A lone tryptophan lay on the β-sheet of the target, a ribosomal subunit interface protein from candidate-phylum bacteria. The site around it took in neighboring strands, a glycine-rich loop and part of a helix. All structures and effects described here came from computation, and none was measured by experiment.

Target sequence: MKINITANNIEVTEPLKAHIEERIHSLDKFLSKHDPDNVQTWVVVARTTNHHKHGDVYQAEINLRVGGDAFMAKAEGSDMRAVIDEVKDKVKAELIQHKDKNLRHSE

Starting design, a 67-residue helical minibinder: SLSKKALEEMRDRRIAYKSLGLFQPFHDAIQAGSPAAAEHKRKLLREIRFLSPETRSQFEFLIAAAQ

Folding the sequences together gives this model.
Amino acid sequence: MKINITANNIEVTEPLKAHIEERIHSLDKFLSKHDPDNVQTWVVVARTTNHHKHGDVYQAEINLRVGGDAFMAKAEGSDMRAVIDEVKDKVKAELIQHKDKNLRHSE
Amino acid sequence: SLSKKALEEMRDRRIAYKSLGLFQPFHDAIQAGSPAAAEHKRKLLREIRFLSPETRSQFEFLIAAAQ
Repeated sequence: MKINITANNIEVTEPLKAHIEERIHSLDKFLSKHDPDNVQTWVVVARTTNHHKHGDVYQAEINLRVGGDAFMAKAEGSDMRAVIDEVKDKVKAELIQHKDKNLRHSE
Repeated sequence: SLSKKALEEMRDRRIAYKSLGLFQPFHDAIQAGSPAAAEHKRKLLREIRFLSPETRSQFEFLIAAAQ
């Protein structure tokens, strides 16, 4: 799996990069039927201070391209790591739902 | 059985797959400083207009972050 990380107005430190990569790789078991060379992921992390609010708003997006499908999710909140966890869980739920649909013959 | 909402989400996912495919040459051209980036961006922007507003907004965020 190729993971591309893009940041806007936030520094991607080594601990943050490791957190992102660990969360993305937690999805690998739902992708095991695919050639790793045909799985691409774009991760965006961002910080903004201007929504007529005090303090920072962190945003993340995961865009996963695999097997003729795209799985995309985003979230925002006051804690960058929590936002990344939330987005990853949204993508996981989409992957599980897609897998269940393809395996739903109860025969 | 599939609801109307589920069918629309499946269509949106297929268009998003094509759009991410168009995003890759745009991203590569930006990274290389290539003048081809403008044409790749135009093709990408044309395709994402077929996405639902929510999914299109996600692509716009991705595109902005790449530049």

Each mutant was made from, and compared with, the best design so far, termed the parent. Substitutions always refer to the binder.

## Ser1Asp + Arg13Gly + Gly21Ile

Ser1 had no steady contact with the target. In the binder's first helix, Arg13 rested against target Asp69 and Phe71, and Gly21 grazed target Arg65. The mutant with all three replaced was far less likely to bind, by the model, and could not be placed reliably. Glycine may have removed useful packing and loosened the helix, but the substitutions could not be judged separately.

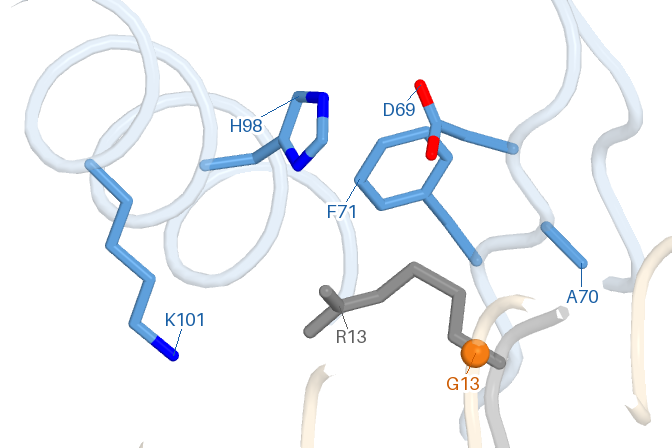
Arg13Gly near target Asp69, Phe71 and Lys101, with the old side chain in gray, the new one in orange and target residues in blue. Each close-up shows one of several predicted models, with close polar atoms joined by dashes; the description keeps to bonds found in a majority of the models.

## Arg13Ile

Arg13Ile changed only the arginine lying against target Asp69 and Phe71. It gave a poorer predicted binder. Isoleucine still touched Asp69 but no longer reached Phe71, suggesting that arginine's length, and perhaps its positive charge beside an aspartate, suited this spot.

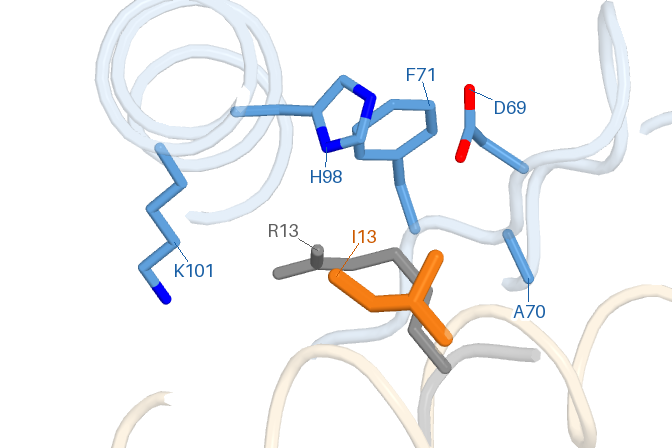
Arg13Ile beside target Asp69, Ala70 and Phe71.

## Leu20Val

Leu20, in the first helix, nestled against Trp42, Asn63 and Arg65 on the target's sheet. Shortening it to valine was predicted to be severely damaging, leaving no dependable binding mode. Valine probably could not span the gap to the sheet, and its β-branching is also less suited to a helix.

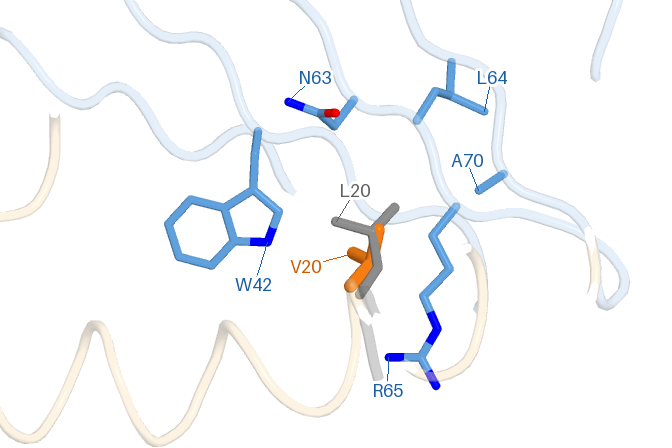
Leu20Val with target Trp42, Asn63 and Arg65.

## Tyr17Lys

Tyr17, also in the first helix, lay along target Arg65, Gly68 and Asp69, with a hydrogen bond to Arg65 involving the backbone. Lysine was predicted to be tolerated, and the parent was retained. Lys17 gave up Arg65 but stayed against the loop and formed a salt bridge with Asp69. Binder Gln24 picked up a hydrogen bond to Arg65, and binder Leu20 reached target Ala70, so the gains may have balanced the losses.

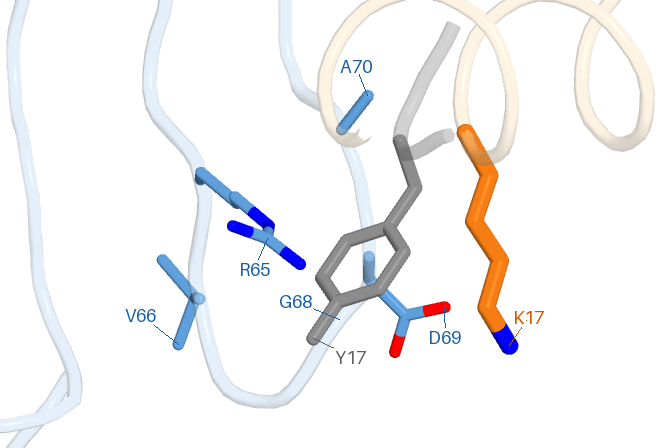
Tyr17Lys beside target Arg65, Gly68 and Asp69.

## Arg13Tyr + Leu20Gln + Phe59Leu

This mutant altered Arg13, which met target Asp69 and Phe71; Leu20, which met Trp42, Asn63 and Arg65; and third-helix Phe59, which met Met72. The result was a large predicted loss, with no trustworthy complex. A polar amide in place of the tightly packed leucine was a plausible cause, although the other substitutions may have contributed.

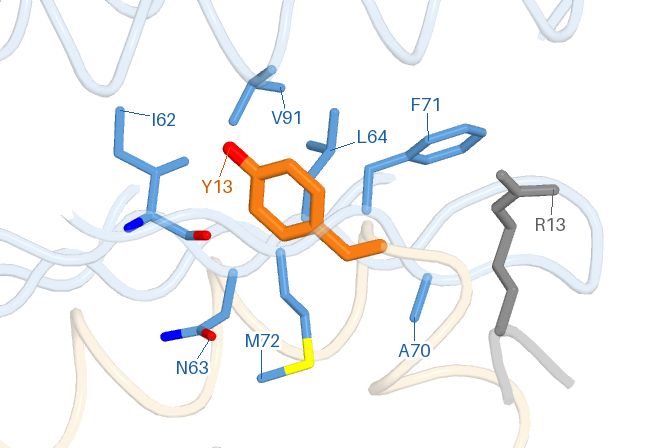
Arg13Tyr near target Ala70, Phe71 and Met72, with the mutant superimposed on the parent's pose.

## Leu20Phe

Leu20Phe put an aromatic ring where leucine had contacted target Trp42, Asn63 and Arg65. By the model, this mutant was less likely to bind. Phenylalanine kept those neighbors and added Ala70 and Met72, while binder Gln58 lost touch with target Glu61. The ring may have shifted the helices on the sheet. Taken with valine, it pointed to a space fitted to leucine's size and shape.

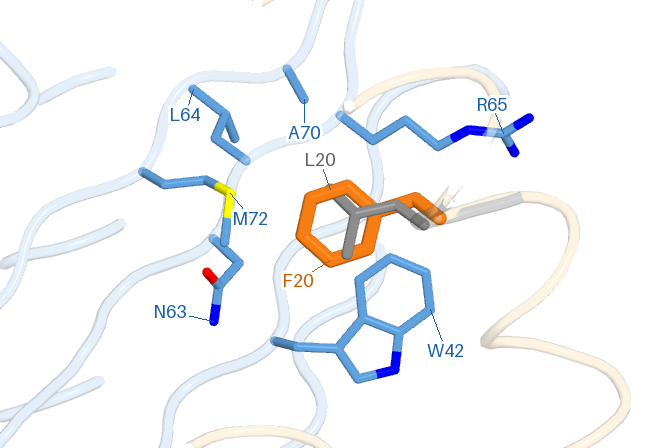
Leu20Phe among target Trp42, Asn63, Arg65, Ala70 and Met72.

## His27Gln

His27, late in the first helix, only brushed target Asn4. Glutamine here was predicted to be advantageous, and the mutant became the parent. Gln27 hydrogen-bonded to target Trp42, as did binder Gln24, and binder Leu2 came against target His105. A flexible amide could presumably reach a polar partner that the rigid imidazole had missed.

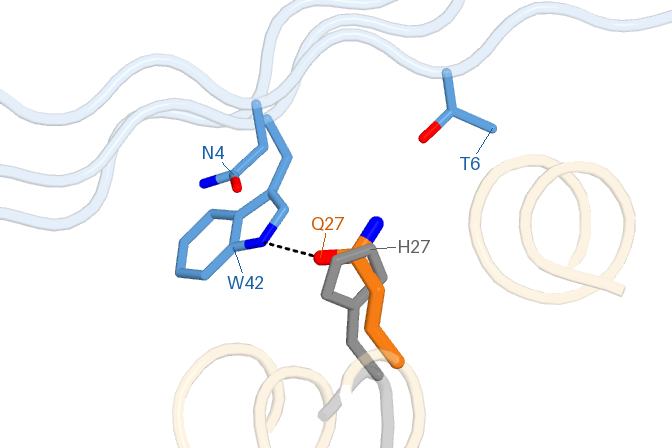
His27Gln with target Asn4, Thr6 and Trp42.

## Ala16Pro + Tyr17Pro + Ser57Ala

Ala16 made glancing contact with target Ala70 and Met72, and Ser57 with Lys74, while Tyr17 lay along Arg65 and the adjoining loop. Replacing them together produced a much poorer predicted binder with no reliable pose. Proline lacks the backbone NH that holds a helix together, so consecutive prolines probably distorted the first helix. The effect of Ser57Ala alone remained unknown.

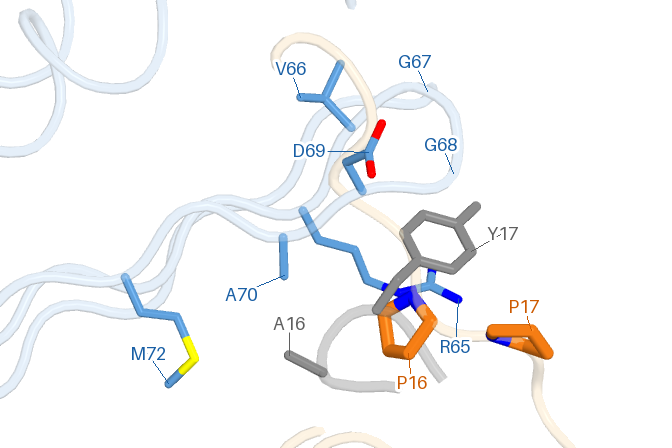
Ala16Pro and Tyr17Pro near target Arg65, Asp69 and Met72, with the mutant overlaid on the parent's pose.

## Tyr17Glu

Tyr17Glu placed an acid where the ring had met target Arg65, Gly68 and Asp69. The predicted effect was neutral, and the substitution was not kept. Glutamate preserved those contacts and the backbone hydrogen bond and added a salt bridge to Arg65, although binder Gln24 lost its bond to Trp42. Either charge was thus accepted, perhaps because the target offered a partner for each.

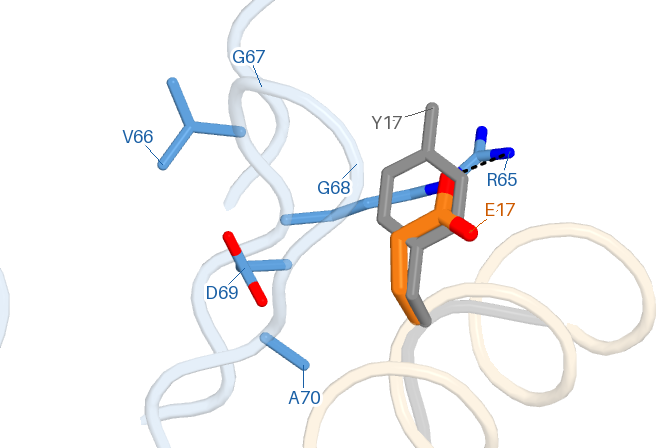
Tyr17Glu beside target Arg65, Gly68 and Asp69.

## Glu9Arg

Glu9, early in the first helix, formed a salt bridge with Lys101 on the target's helix. Reversing its charge brought a predicted gain and was carried forward. Arg9 paired with target Glu94 and hydrogen-bonded to Gln97, and binder Arg13 also paired with Glu94. This wider polar network apparently outweighed the lost link to Lys101.

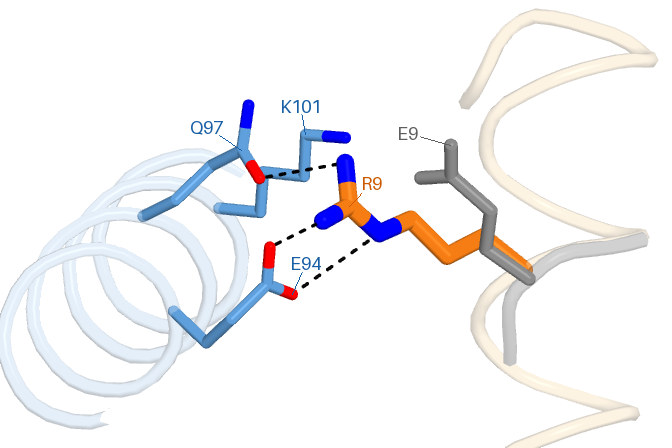
Glu9Arg with target Glu94, Gln97 and Lys101.

## Gln24Ala + Gln27His + Gln58Phe

Gln24 had leaned on and hydrogen-bonded to target Trp42, Gln27 had bonded to Asn4 and Trp42, and third-helix Gln58 had touched Met72 and Lys74. Exchanging these glutamines was predicted to be highly damaging. Ala24 still touched Trp42 without bonding, His27 had no steady partner, and Phe58 met Glu61 and Met72 but not Lys74. Binder Arg9 also lost its bond to target Gln97. Reversing the earlier gain at position 27 probably accounted for part of the loss, but the shares were unresolved.

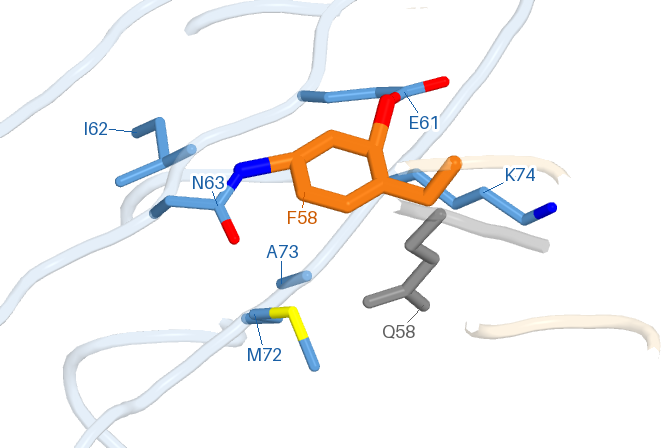
Gln58Phe near target Glu61, Met72 and Lys74.

## Gln27Trp

Gln27Trp replaced the amide that bonded to target Asn4 and Trp42 with a bulky indole. The mutant was a poorer predicted binder. Trp27 rested on Asn4 and Thr6 without those hydrogen bonds, and the bonds from binder Gln24 to Trp42 and binder Arg9 to Gln97 disappeared too. As with histidine, a ring seemed a weak substitute for a well-placed amide.

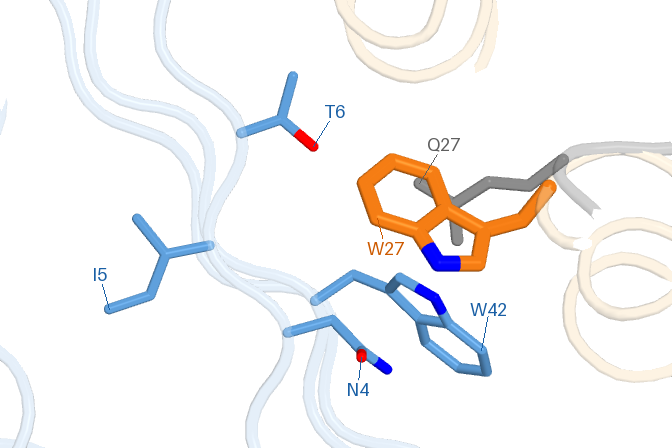
Gln27Trp with target Asn4, Thr6 and Trp42.

## Gln58His

Gln58 sat against target Met72 and Lys74. With histidine in its place, the design was about as likely to bind, by the model, and the parent stood. His58 added packing with Glu61 and Ala73 and a hydrogen bond to Glu61, while binder Ser57 bonded to Lys74. The contacts did not explain why this richer interface brought no benefit.

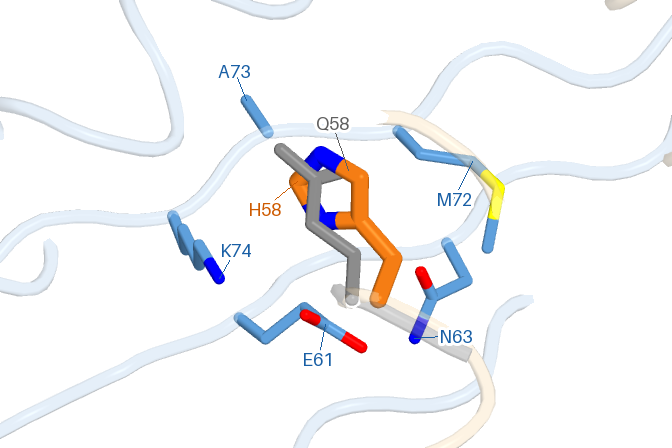
Gln58His among target Glu61, Met72, Ala73 and Lys74.

## Ala6Glu + Gln58Met + Phe59Ile

Ala6, near the start of the first helix, had no steady partner, whereas Gln58 touched target Met72 and Lys74 and Phe59 touched Met72. The combined mutant was a better predicted binder and became the parent. Glu6 formed a salt bridge with target Lys101, the partner that Glu9 had once held. Met58 spread across Glu61, Met72, Ala73 and Lys74, and Ile59 stayed on Met72. Binder Ser57 bonded to Lys74 and binder Leu62 met Trp42, though Gln24 lost its bond to that tryptophan. Both the ion pair and the nonpolar packing may have helped, but no substitution could be credited alone.

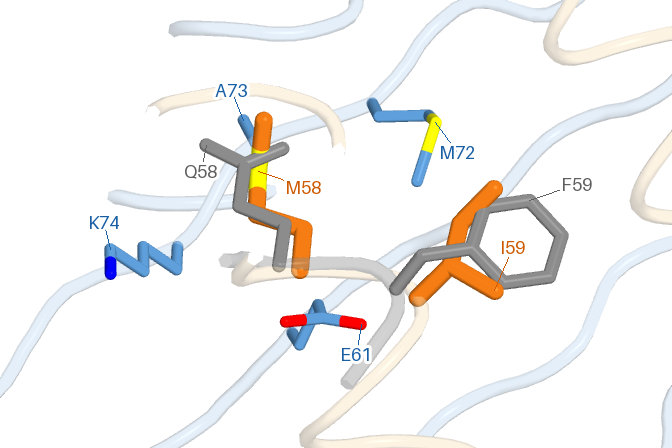
Gln58Met and Phe59Ile with target Glu61, Met72, Ala73 and Lys74.

## Leu62Pro

Leu62 extended from the third helix onto target Trp42. Proline here caused a large predicted loss. Pro62 left the tryptophan and only skimmed Val44, Glu61 and Asn63. Binder Gln24 lost its hold on Gln40 and Trp42, and binder Ser57 its bond to Lys74, while binder Ala16 and Thr55 moved against Met72. Such scattered changes suggested that a distorted helix had reseated the binder.

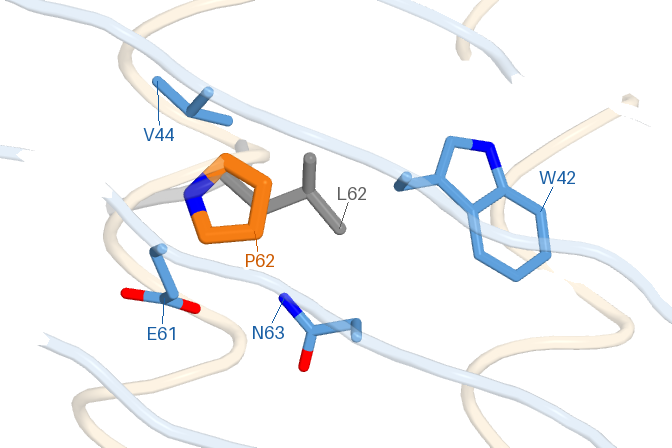
Leu62Pro near target Trp42, Val44, Glu61 and Asn63.

## Gln24Glu

Gln24 hydrogen-bonded to target Gln40 and lay against Trp42. Its conversion to glutamate was predicted to be tolerated, without enough benefit to be kept. The similarly shaped Glu24 preserved both interactions and added a salt bridge to target Lys2. The cost of stripping water from the charges may have offset their attraction.

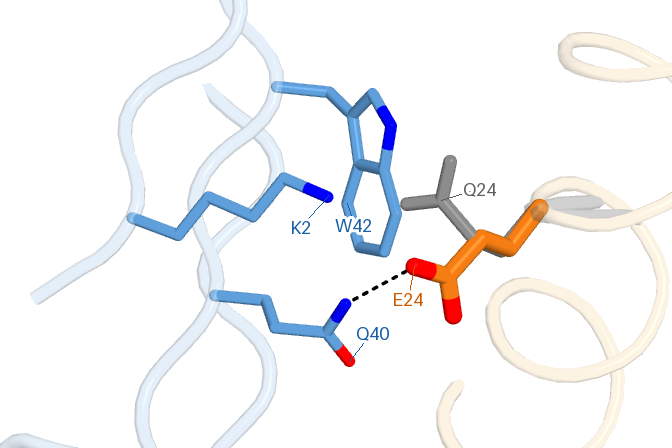
Gln24Glu with target Lys2, Gln40 and Trp42.

## Ala16Lys

Ala16, in the middle of the first helix, lay just within reach of target Ala70 and Met72. The lysine mutant was much less likely to bind, by the model, and had no convincing position on the target. A long, charged side chain probably found neither room nor a partner against this nonpolar patch, so alanine's slight contact may have concealed a tight fit.

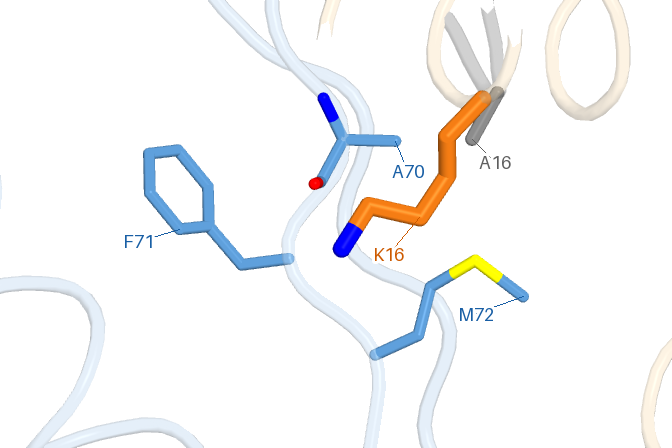
Ala16Lys near target Ala70, Phe71 and Met72, with the mutant laid over the parent's pose.

## The final design and the demands of the site

The best design overall carried Ala6Glu + Glu9Arg + His27Gln + Gln58Met + Phe59Ile. It was a far better predicted binder than the starting design, and its interface was modelled with confidence.

Final sequence: SLSKKELERMRDRRIAYKSLGLFQPFQDAIQAGSPAAAEHKRKLLREIRFLSPETRSMIEFLIAAAQ

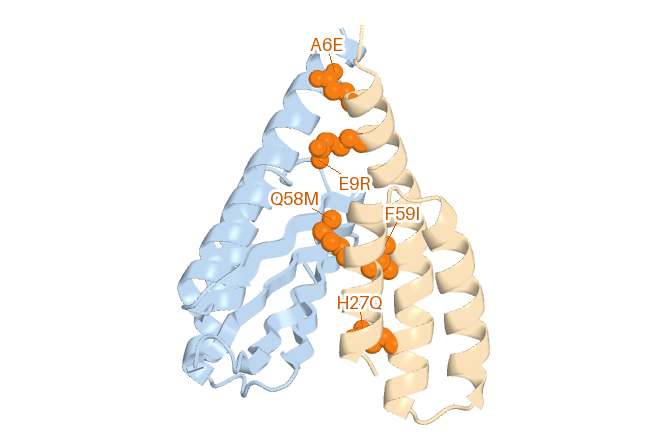
The final complex, with the target in pale blue, the binder in pale orange and side chains that differ from the start as orange spheres.

The predictions favored a nonpolar core on the target's sheet, with binder Leu20, Phe23 and Leu62 around Trp42, and binder Phe61 and Ala65 over Val44. Leucine was preferred to both a smaller and a larger residue at position 20, whereas positions 23, 61 and 65 were never varied. Binder Met58 and Ile59 covered target Met72, although their benefit was seen only together with Glu6.

Around this core, the predictions favored flexible polar side chains on the binder: glutamine at 27 for target Asn4 and Trp42, glutamine or glutamate at 24 for Gln40, and arginine at 13 for Asp69, Phe71 and Glu94. Arginine at 9 was advantageous when introduced, though its own contacts did not persist in the final model, and glutamate at 6 complemented target Lys101. Position 17 accepted tyrosine, lysine or glutamate.

The predictions disfavored proline within the contacting helices, lysine in place of the small Ala16, aromatic rings at 27 and isoleucine at 13. Extra contacts alone did not ensure a predicted gain; preserving the close fit against the sheet appeared to matter more.